# Nanobody design against the NrtR winged helix domain

The target is an NrtR DNA-binding winged helix domain-containing protein from Iodobacter, and the sequence used may cover just one domain of it.

Target sequence: MMPIFCLPERFTIAQLKSVTEAIIEKPVQRKSLMHRIEVSSIFNISDEKISSGGRLAQLYSLKPGADLMNFERNLSS

The binder is a nanobody (VHH) of 126 residues.

Starting design: DVQLVESGGGLVQAGGSLRVSCAASGRTSSINAMGWFRQAPGKEREFVAAIGFLIGSTYYADSVKGRFTISRDSAKNTVYLQMNSLKPEDTAVYYCAAVVRPGYFNPYSESDYNYWGQGTQVTVSS

Backbone model:
């Protein structure tokens, strides 16, 4: 099982983008990542937001039992 | 166990604007996306626009990009389609539809939408 140790329990889109790019070793367009997140059904929206650069950023989490490695693998193909 | 009710259809002159609405009720917490399809007489139903319920990503058919805007009021479980610069070829019955499924879905694919409204007529006169 590939661990997701670089991604906190709750994360922003920017954090997921950075981890994804590190895993697949190539740049990912933010819009493409957001589309994949939207349609994958493995993420939850958190009630919580964090301040980043003077604006609030939405936090997300993985659903219980989610297969993040499968999600990452599908992005690289 | 999801019901969709469209409203706002009507007759409008070419170049005009119209906003159609779709209110969802029932088990709305399971909705992953909502969208609009349209069917002109003698034609197959075609995708118009959709909005995802997690991030709010929007999707448009090429024929409506720049003219139509889909939006959502999550507090009211209502989706809107603002239609500007209307043309006679936009004349159709507009159907609201919802994606209620646990897995991956394609917002452009009619077959991925589980629930459908009755449709509302939009007529654009020249």
């Amino acid at each position: 099982m590939m661990p997701i140790f670089c991604l906190p329990e709750r994360f922003t889109i920017a954090q997921l983008k950075s981890v994804t790019e590190a895993i697949i070793e190539k740049p990912v367009q933010r819009k493409s990542l957001m589309h994949r997140i939207e349609v994958s059904s493995i993420f939850n929206i958190s009630d919580e937001k964090i301040s980043s650069g003077g604006r609030l950023a939405q936090l997300y989490s993985l659903k219980p039992g989610a297969d993040l490695m499968n999600f990452e693998r599908n992005l690289s193909s | 166990d999801v019901q969709l009710v469209e409203s706002g259809g009507g007759l409008v002159q070419a170049g005009g604007s119209l906003r159609v609405s779709c209110a969802a009720s029932g088990r709305t917490s399971s909705i992953n996306a909502m969208g609009w399809f349209r069917q002109a007489p003698g034609k197959e139903r075609e995708f118009v626009a959709a909005i995802g319920f997690l991030i709010g990503s929007t999707y448009y058919a090429d024929s409506v990009k720049g003219r139509f805007t889909i939006s959502r009021d999550s507090a009211k479980n209502t989706v809107y389609l603002q239609m500007n610069s209307l043309k006679p070829e936009d004349t159709a019955v507009y159907y609201c539809a919802a994606v209620v499924r646990p897995g991956y879905f394609n917002p452009y694919s009619e077959s991925d939408y589980n629930y459908w409204g009755q449709g509302t007529q939009v007529t654009v006169s020249s």

Residues are numbered sequentially along each chain, with no antibody numbering scheme. All structures and binding effects described here are computed, and none has been measured.

The site centres on the target's helical stretch from Met34 to Ser40, followed by loop residue Ser41. Beside it lie the strand residues Phe43, Asn44, Ile45 and Tyr60.

In the starting design, the binder's CDR2 surrounds the target's Glu38, hydrogen bonding to it through the backbone of residues 53 to 57 and the side chain of Ser57. The binder's Leu54 and Ile55 rest on the neighbouring, largely hydrophobic surface, and its Tyr59 bonds to the target's His35. CDR3 covers the target's Val39 and Ser41.

## CDR3 at Ser41 and Val39

The binder with G103L is predicted to underperform the starting design by a wide margin. The binder's Gly103 makes a backbone hydrogen bond to the target's Ser41, whereas the leucine variant has no reliable binding pose. Glycine fits tight spaces and allows backbone angles that other residues resist, and either property could matter here.

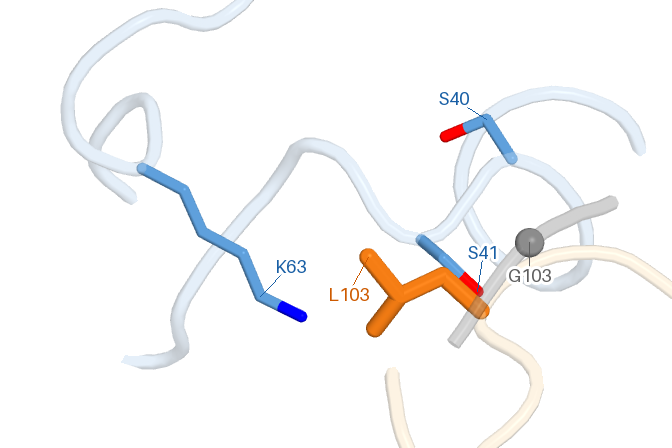
G103L overlaid on the earlier pose near the target's Ser40, Ser41 and Lys63, with the old side chain gray, the new one orange and target residues blue. Each close-up shows one of several predicted models, with close polar atoms joined by dashes; the text goes by what most predictions agree on, which may be fewer bonds.

P107R yields a binder expected to grip the target much less firmly than the starting design. The binder's Pro107 lies against the target's Val39, and with arginine the complex cannot be modelled with confidence. A long, charged side chain is a poor partner for valine, and CDR3 may also miss the rigidity of proline.

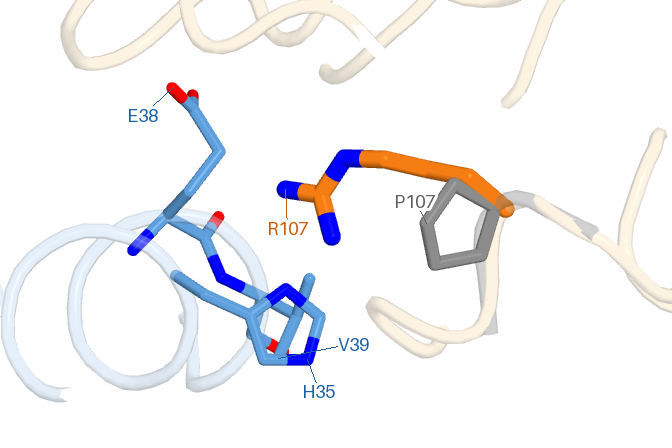
P107R overlaid on the earlier pose, with the target's His35, Glu38 and Val39.

## CDR2 against the strand residues

With L54N, predicted binding comes out weaker than for the starting design. The binder's Leu54 nestles among the target's Ile37, Glu38, Phe43, Asn44 and Ile45, while the variant finds no dependable pose. Asparagine resembles leucine in outline, but its amide probably gives up water here without finding good hydrogen bond partners.

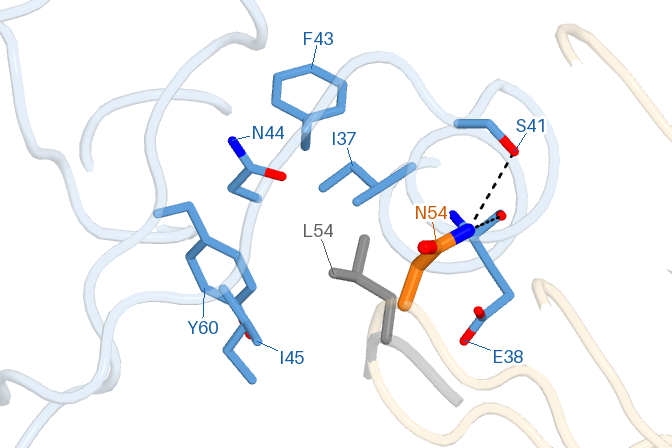
L54N among the target's Ile37, Glu38, Phe43, Asn44, Ile45 and Tyr60.

## CDR3 over Glu38 and Val39

With F105A, predicted binding suffers badly. The binder's Phe105 covers the target's Val39 with its ring and shares a backbone-to-backbone hydrogen bond with it. Alanine could in principle keep that bond, yet its pose is uncertain, which suggests that the ring helps seat the loop.

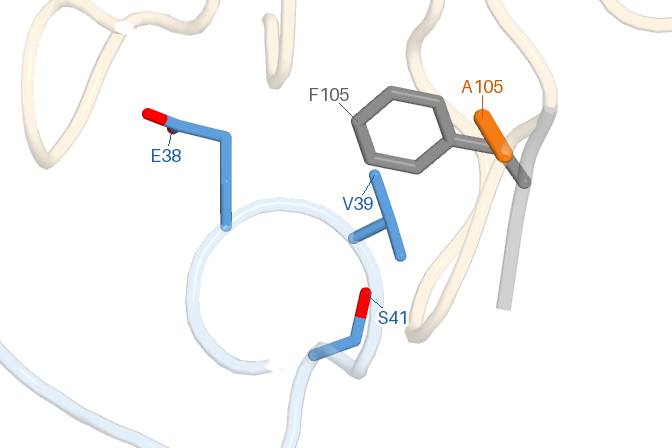
F105A overlaid on the earlier pose, with the target's Glu38, Val39 and Ser41.

Once F105D is in place, the binder is predicted to bind more loosely than the starting design. Again no trustworthy pose replaces the phenylalanine's contacts with the target's Val39. Aspartate offers little hydrophobic surface and brings a negative charge near the target's Glu38, although this does not explain why it fares less badly than alanine.

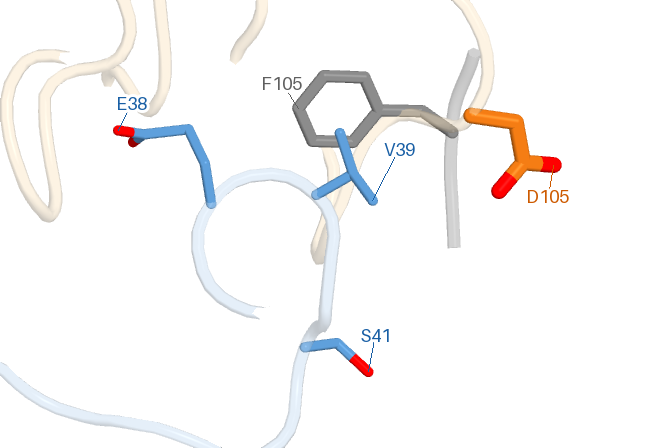
F105D beside the target's Glu38, Val39 and Ser41.

Provided F105W is present, the binder's hold on the target is expected to tighten. Tryptophan keeps the packing and backbone bond that phenylalanine has with the target's Val39. It also lies against the target's Glu38 and hydrogen bonds to that residue's backbone, presumably through the indole NH.

A broader ring with a hydrogen bond donor thus appears to suit the end of this helix, even though the binder's Pro107 loses most of its contact with Val39. F105W is carried forward, and this variant becomes the best design so far.

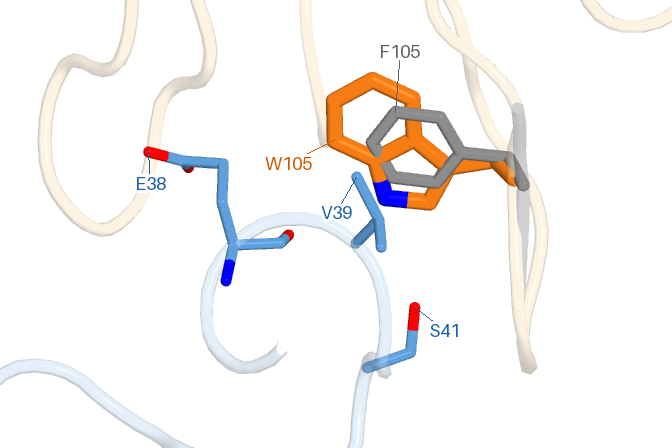
F105W beside the target's Glu38, Val39 and Ser41.

## Both loops around the helix

The binder with S57D/Y104F/P107E is predicted to fall far short of the best design so far. Before the change, the binder's Ser57 hydrogen bonds to the target's Glu38, its Tyr104 rests on Val39, and its Pro107 only grazes Val39. Afterwards there is no convincing pose. Adding acidic residues near Glu38 could cause repulsion, but the variant also removes a proline and the tyrosine hydroxyl, so no single substitution can be blamed.

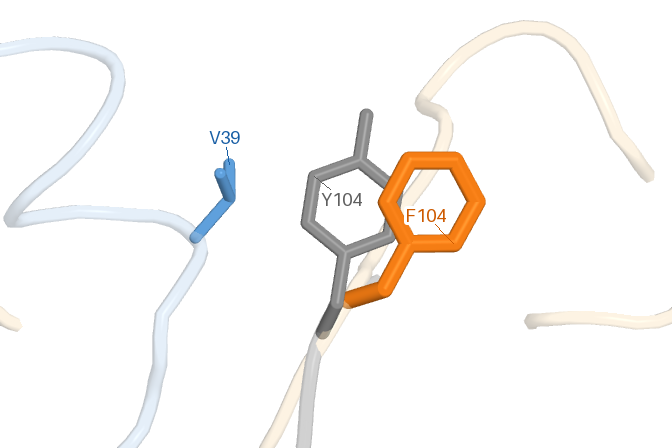
Y104F overlaid on the earlier pose, with the target's Val39.

## CDR2 on the hydrophobic patch

L54A yields a binder predicted to grip less firmly than the best design so far. In that design, the binder's Leu54 contacts the target's Ile37, Phe43, Asn44, Ile45 and Tyr60. Alanine retains the backbone hydrogen bond to Glu38 and loses all of this packing. Because the pose survives, the variant gives fairly direct evidence for the value of the leucine side chain.

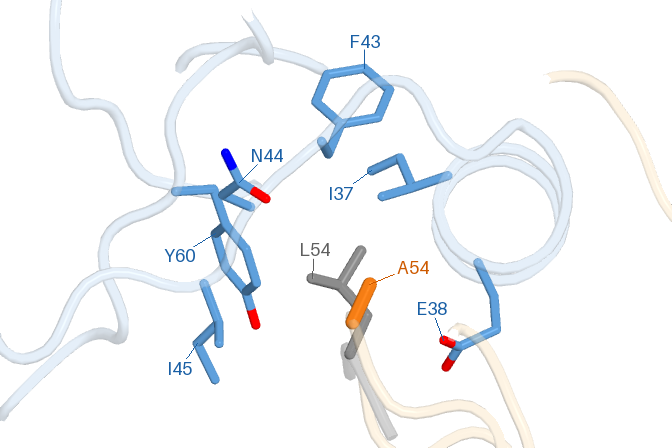
L54A among the target's Ile37, Glu38, Phe43, Asn44, Ile45 and Tyr60.

With I55L, modelled binding comes out stronger than for the best design so far. The binder's Ile55 touches the target's Met34, Ile37 and Tyr60 and bonds to Glu38 through its backbone. Leucine keeps these contacts and also packs against Glu38. The two side chains are the same size, so the gain probably comes from shape, with leucine branching one carbon farther from the backbone. I55L joins F105W in the best design so far.

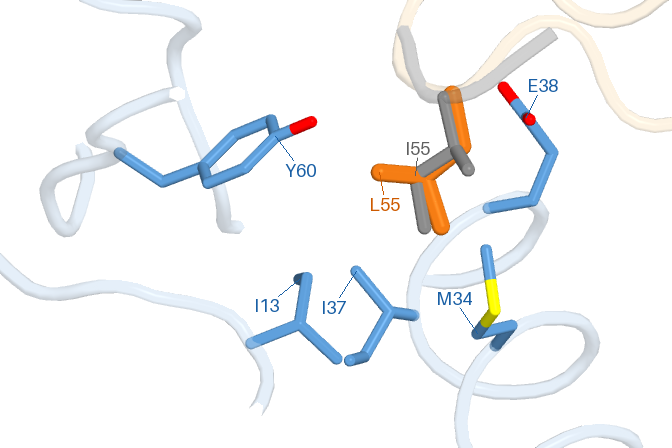
I55L with the target's Ile13, Met34, Ile37, Glu38 and Tyr60.

## The CDR3 flank near Val39

With P107L, computed binding suffers heavily. The binder's Pro107 makes only glancing contact with the target's Val39 at this stage, yet the leucine variant has no reliable pose. Since a hydrophobic replacement fares poorly just as a charged one does, proline's likely role is to shape CDR3 or to fit where longer side chains cannot.

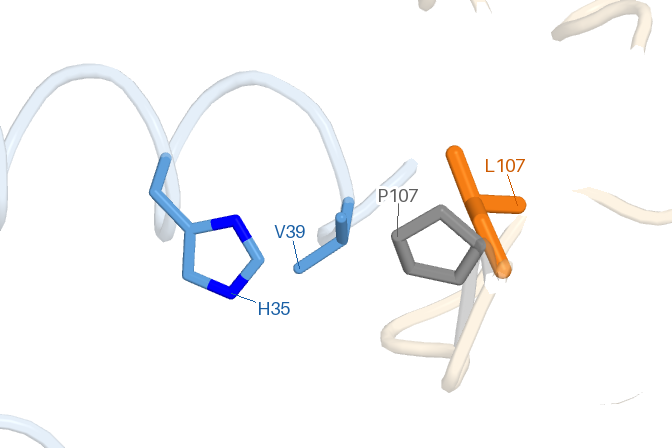
P107L overlaid on the earlier pose, with the target's His35 and Val39.

## CDR2 between the helix and the strands

Once L55F is introduced, the binder is expected to bind more loosely than the best design so far. Phenylalanine keeps leucine's contacts with the target's Met34, Ile37, Glu38 and Tyr60 and also reaches Ile13. Elsewhere, the binder's Asn32 gains hydrogen bonds to the target's Ser41 and Lys63. These added contacts do not explain the decline, though a rigid ring may fit the space less comfortably than leucine.

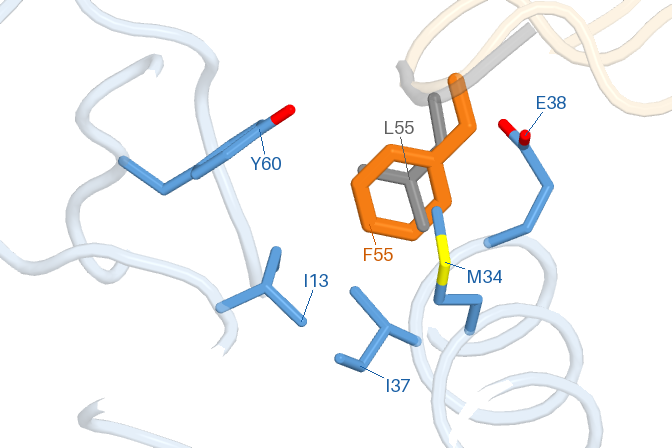
L55F with the target's Ile13, Met34, Ile37, Glu38 and Tyr60.

Provided L54I is present, the binder's predicted hold loosens sharply. The binder's Leu54 sits between the target's Ile37 and the strand residues, while its isomer cannot be placed with confidence. Hydrophobicity alone is evidently not enough. Branching next to the backbone may crowd the target or distort the turn that holds Glu38.

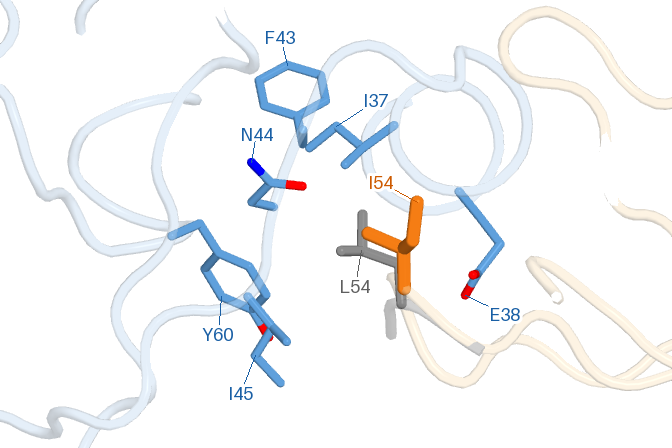
L54I overlaid on the earlier pose, with the target's Ile37, Glu38, Phe43, Asn44, Ile45 and Tyr60.

## CDR3 along the end of the helix

The binder with P102R/Y104M/W105Y is predicted to underperform the best design so far by a large margin. Where the binder's Pro102 only brushes the target's Ser41, arginine hydrogen bonds to the backbone of the target's Pro64. Met104 keeps the tyrosine's packing on the target's Val39 and Ser40 and adds Arg36. Tyr105 preserves the tryptophan's contacts with Glu38 and Val39 and adds Ser41.

The binder's Leu54 and Pro107 also gain packing, on Glu38 and Val39 respectively. The contacts give no clear reason for the loss, and the effects of the substitutions cannot be separated.

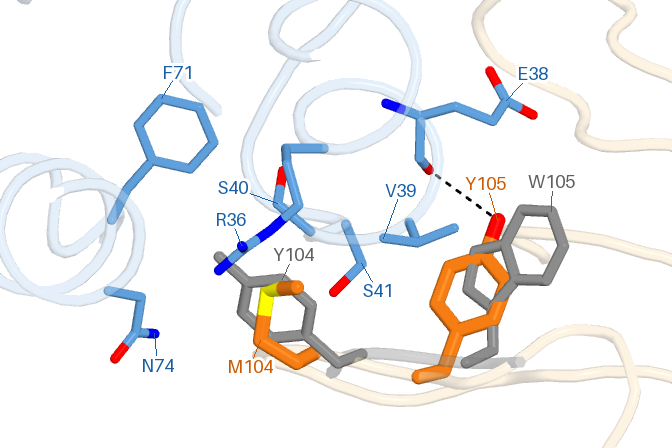
W105Y and Y104M with the target's Arg36, Glu38, Val39, Ser40, Ser41, Phe71 and Asn74.

## CDR2 around Ile37 and Glu38

L55V yields a binder expected to grip less firmly than the best design so far. Valine still touches the target's Met34, Glu38 and Tyr60, but loses leucine's contact with Ile37. The binder's Ser57 also loses its side-chain bond to Glu38, and its Tyr104 leaves Ser40, although its Pro107 regains Val39. Valine seems too short to fill the space, and the interface shifts around it.

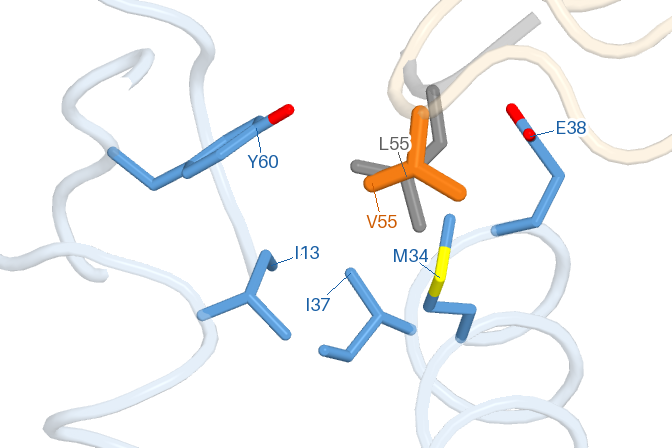
L55V with the target's Ile13, Met34, Ile37, Glu38 and Tyr60.

With G52D, predicted binding comes out far weaker than for the best design so far. The binder's Gly52 lies just within reach of the target's Glu38, and the aspartate variant has no dependable pose. A side chain here probably intrudes on the space that Glu38 occupies, and like charges could add to the cost.

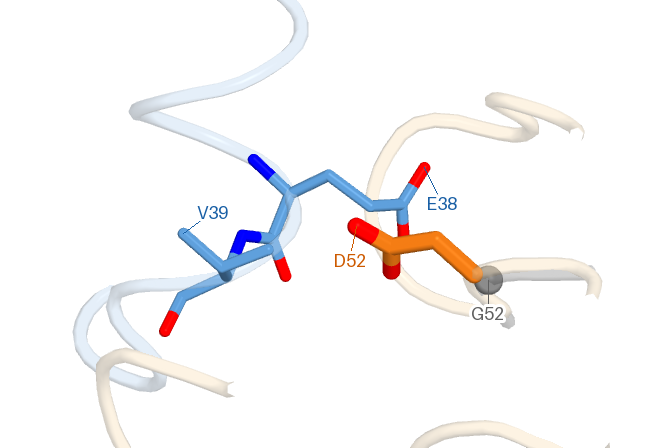
G52D overlaid on the earlier pose, with the target's Glu38 and Val39.

With L54Y, modelled binding suffers greatly. The binder's Leu54 fits against the target's Ile37, Phe43, Asn44, Ile45 and Tyr60, but tyrosine gives no credible pose, perhaps because it is too large. Smaller, polar, differently branched and aromatic replacements all trail leucine, which points to a close match in both shape and chemistry.

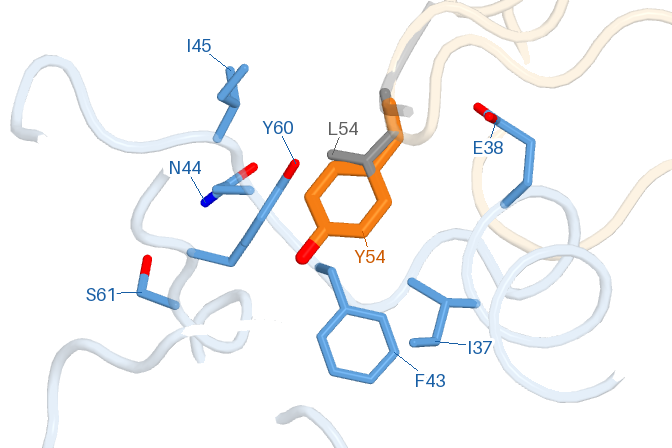
L54Y overlaid on the earlier pose, with the target's Ile37, Glu38, Phe43, Ile45, Tyr60 and Ser61.

## CDR1 and CDR3 near Ser41

Once I31T/R101T/P102S is introduced, the binder is predicted to bind more tightly than the best design so far. The binder's residue 31 has no consistent target contact before or after. Thr101 only skims the target's Ser41, as the arginine does, and Ser102 adds a faint contact with Ser40 to the proline's with Ser41.

The clearest change is that the binder's Asn32 gains a hydrogen bond to Ser41. Small polar residues may let the loops settle better, but that bond also appears with L55F and cannot guarantee a gain. No substitution earns individual credit, and all three are carried forward.

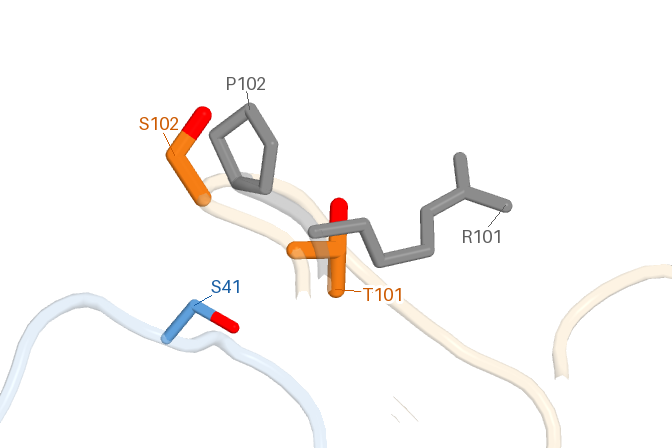
P102S and R101T beside the target's Ser41.

## CDR2 and CDR3 at Glu38

Provided G52R is present, the binder's hold is expected to loosen greatly. The binder's Gly52 makes only marginal contact with the target's Glu38. Arginine might seem a natural salt bridge partner, but the variant has no reliable pose. With both charges faring badly, lack of room or a need for glycine's flexibility is the likelier explanation.

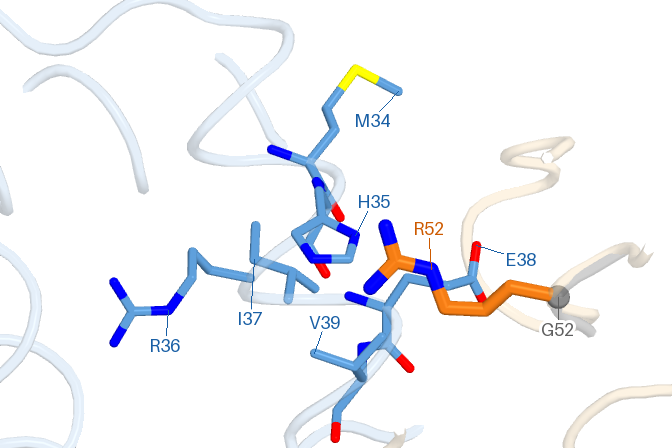
G52R overlaid on the earlier pose, with the target's helix from Met34 to Val39.

The binder with L55R/Y104Q/W105R is predicted to fall well below the best design so far. In that design, the binder's Leu55 contacts the target's Ile13, Met34, Ile37, Glu38 and Tyr60, its Tyr104 covers Val39 and Ser40, and its Trp105 spans Glu38 and Val39. The variant cannot be placed confidently. Charged and polar replacements plausibly undo hydrophobic packing in both loops, though their separate effects are unknown.

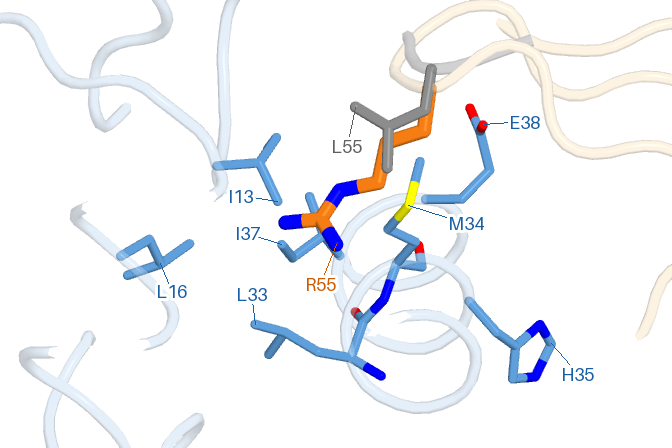
L55R overlaid on the earlier pose, with the target's Ile13, Leu16, Leu33, Met34, Ile37 and Glu38.

## What the target asks of a binder

The best design overall carries I31T/I55L/R101T/P102S/F105W. It is predicted to bind far better than the starting design, and its modelled interface is moderately confident.

Final design: DVQLVESGGGLVQAGGSLRVSCAASGRTSSTNAMGWFRQAPGKEREFVAAIGFLLGSTYYADSVKGRFTISRDSAKNTVYLQMNSLKPEDTAVYYCAAVVTSGYWNPYSESDYNYWGQGTQVTVSS

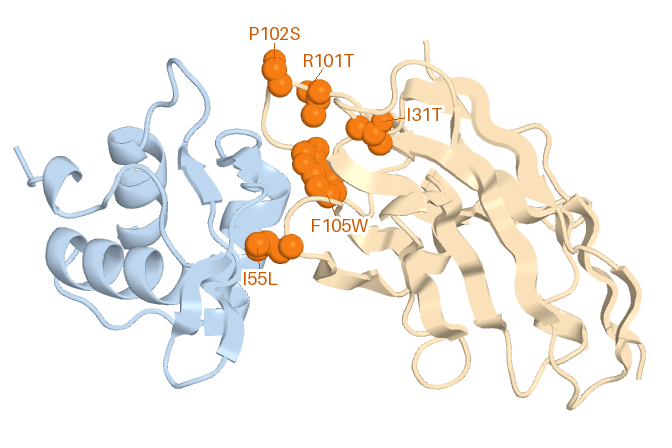
The whole final complex, with the target pale blue, the binder pale orange and the side chains that differ from the start as orange spheres.

The predictions favor a binder that cradles the target's Glu38 with the CDR2 backbone and Ser57, with hydrophobic packing on either side. Leucine is preferred at binder position 54, against Ile37 and the strand residues, and at position 55, against Met34, Ile37 and Tyr60. At position 105, tryptophan does best, covering Val39 while bonding to the backbone of Glu38.

Around this core, the favored design keeps Tyr59 on the target's His35, Tyr104 on Val39 and Ser40, and Asn32 on Ser41, though none is tested alone. Small polar residues at binder positions 31, 101 and 102 are favored as a group.

The predictions argue against replacing the binder's Gly52, Gly103 or Pro107, however modest their contacts look. They also disfavor shorter or aromatic side chains at 54 and 55, small ones at 105, and added charge around the target's Glu38 and Val39. At this site, a close fit appears to count for more than extra contacts.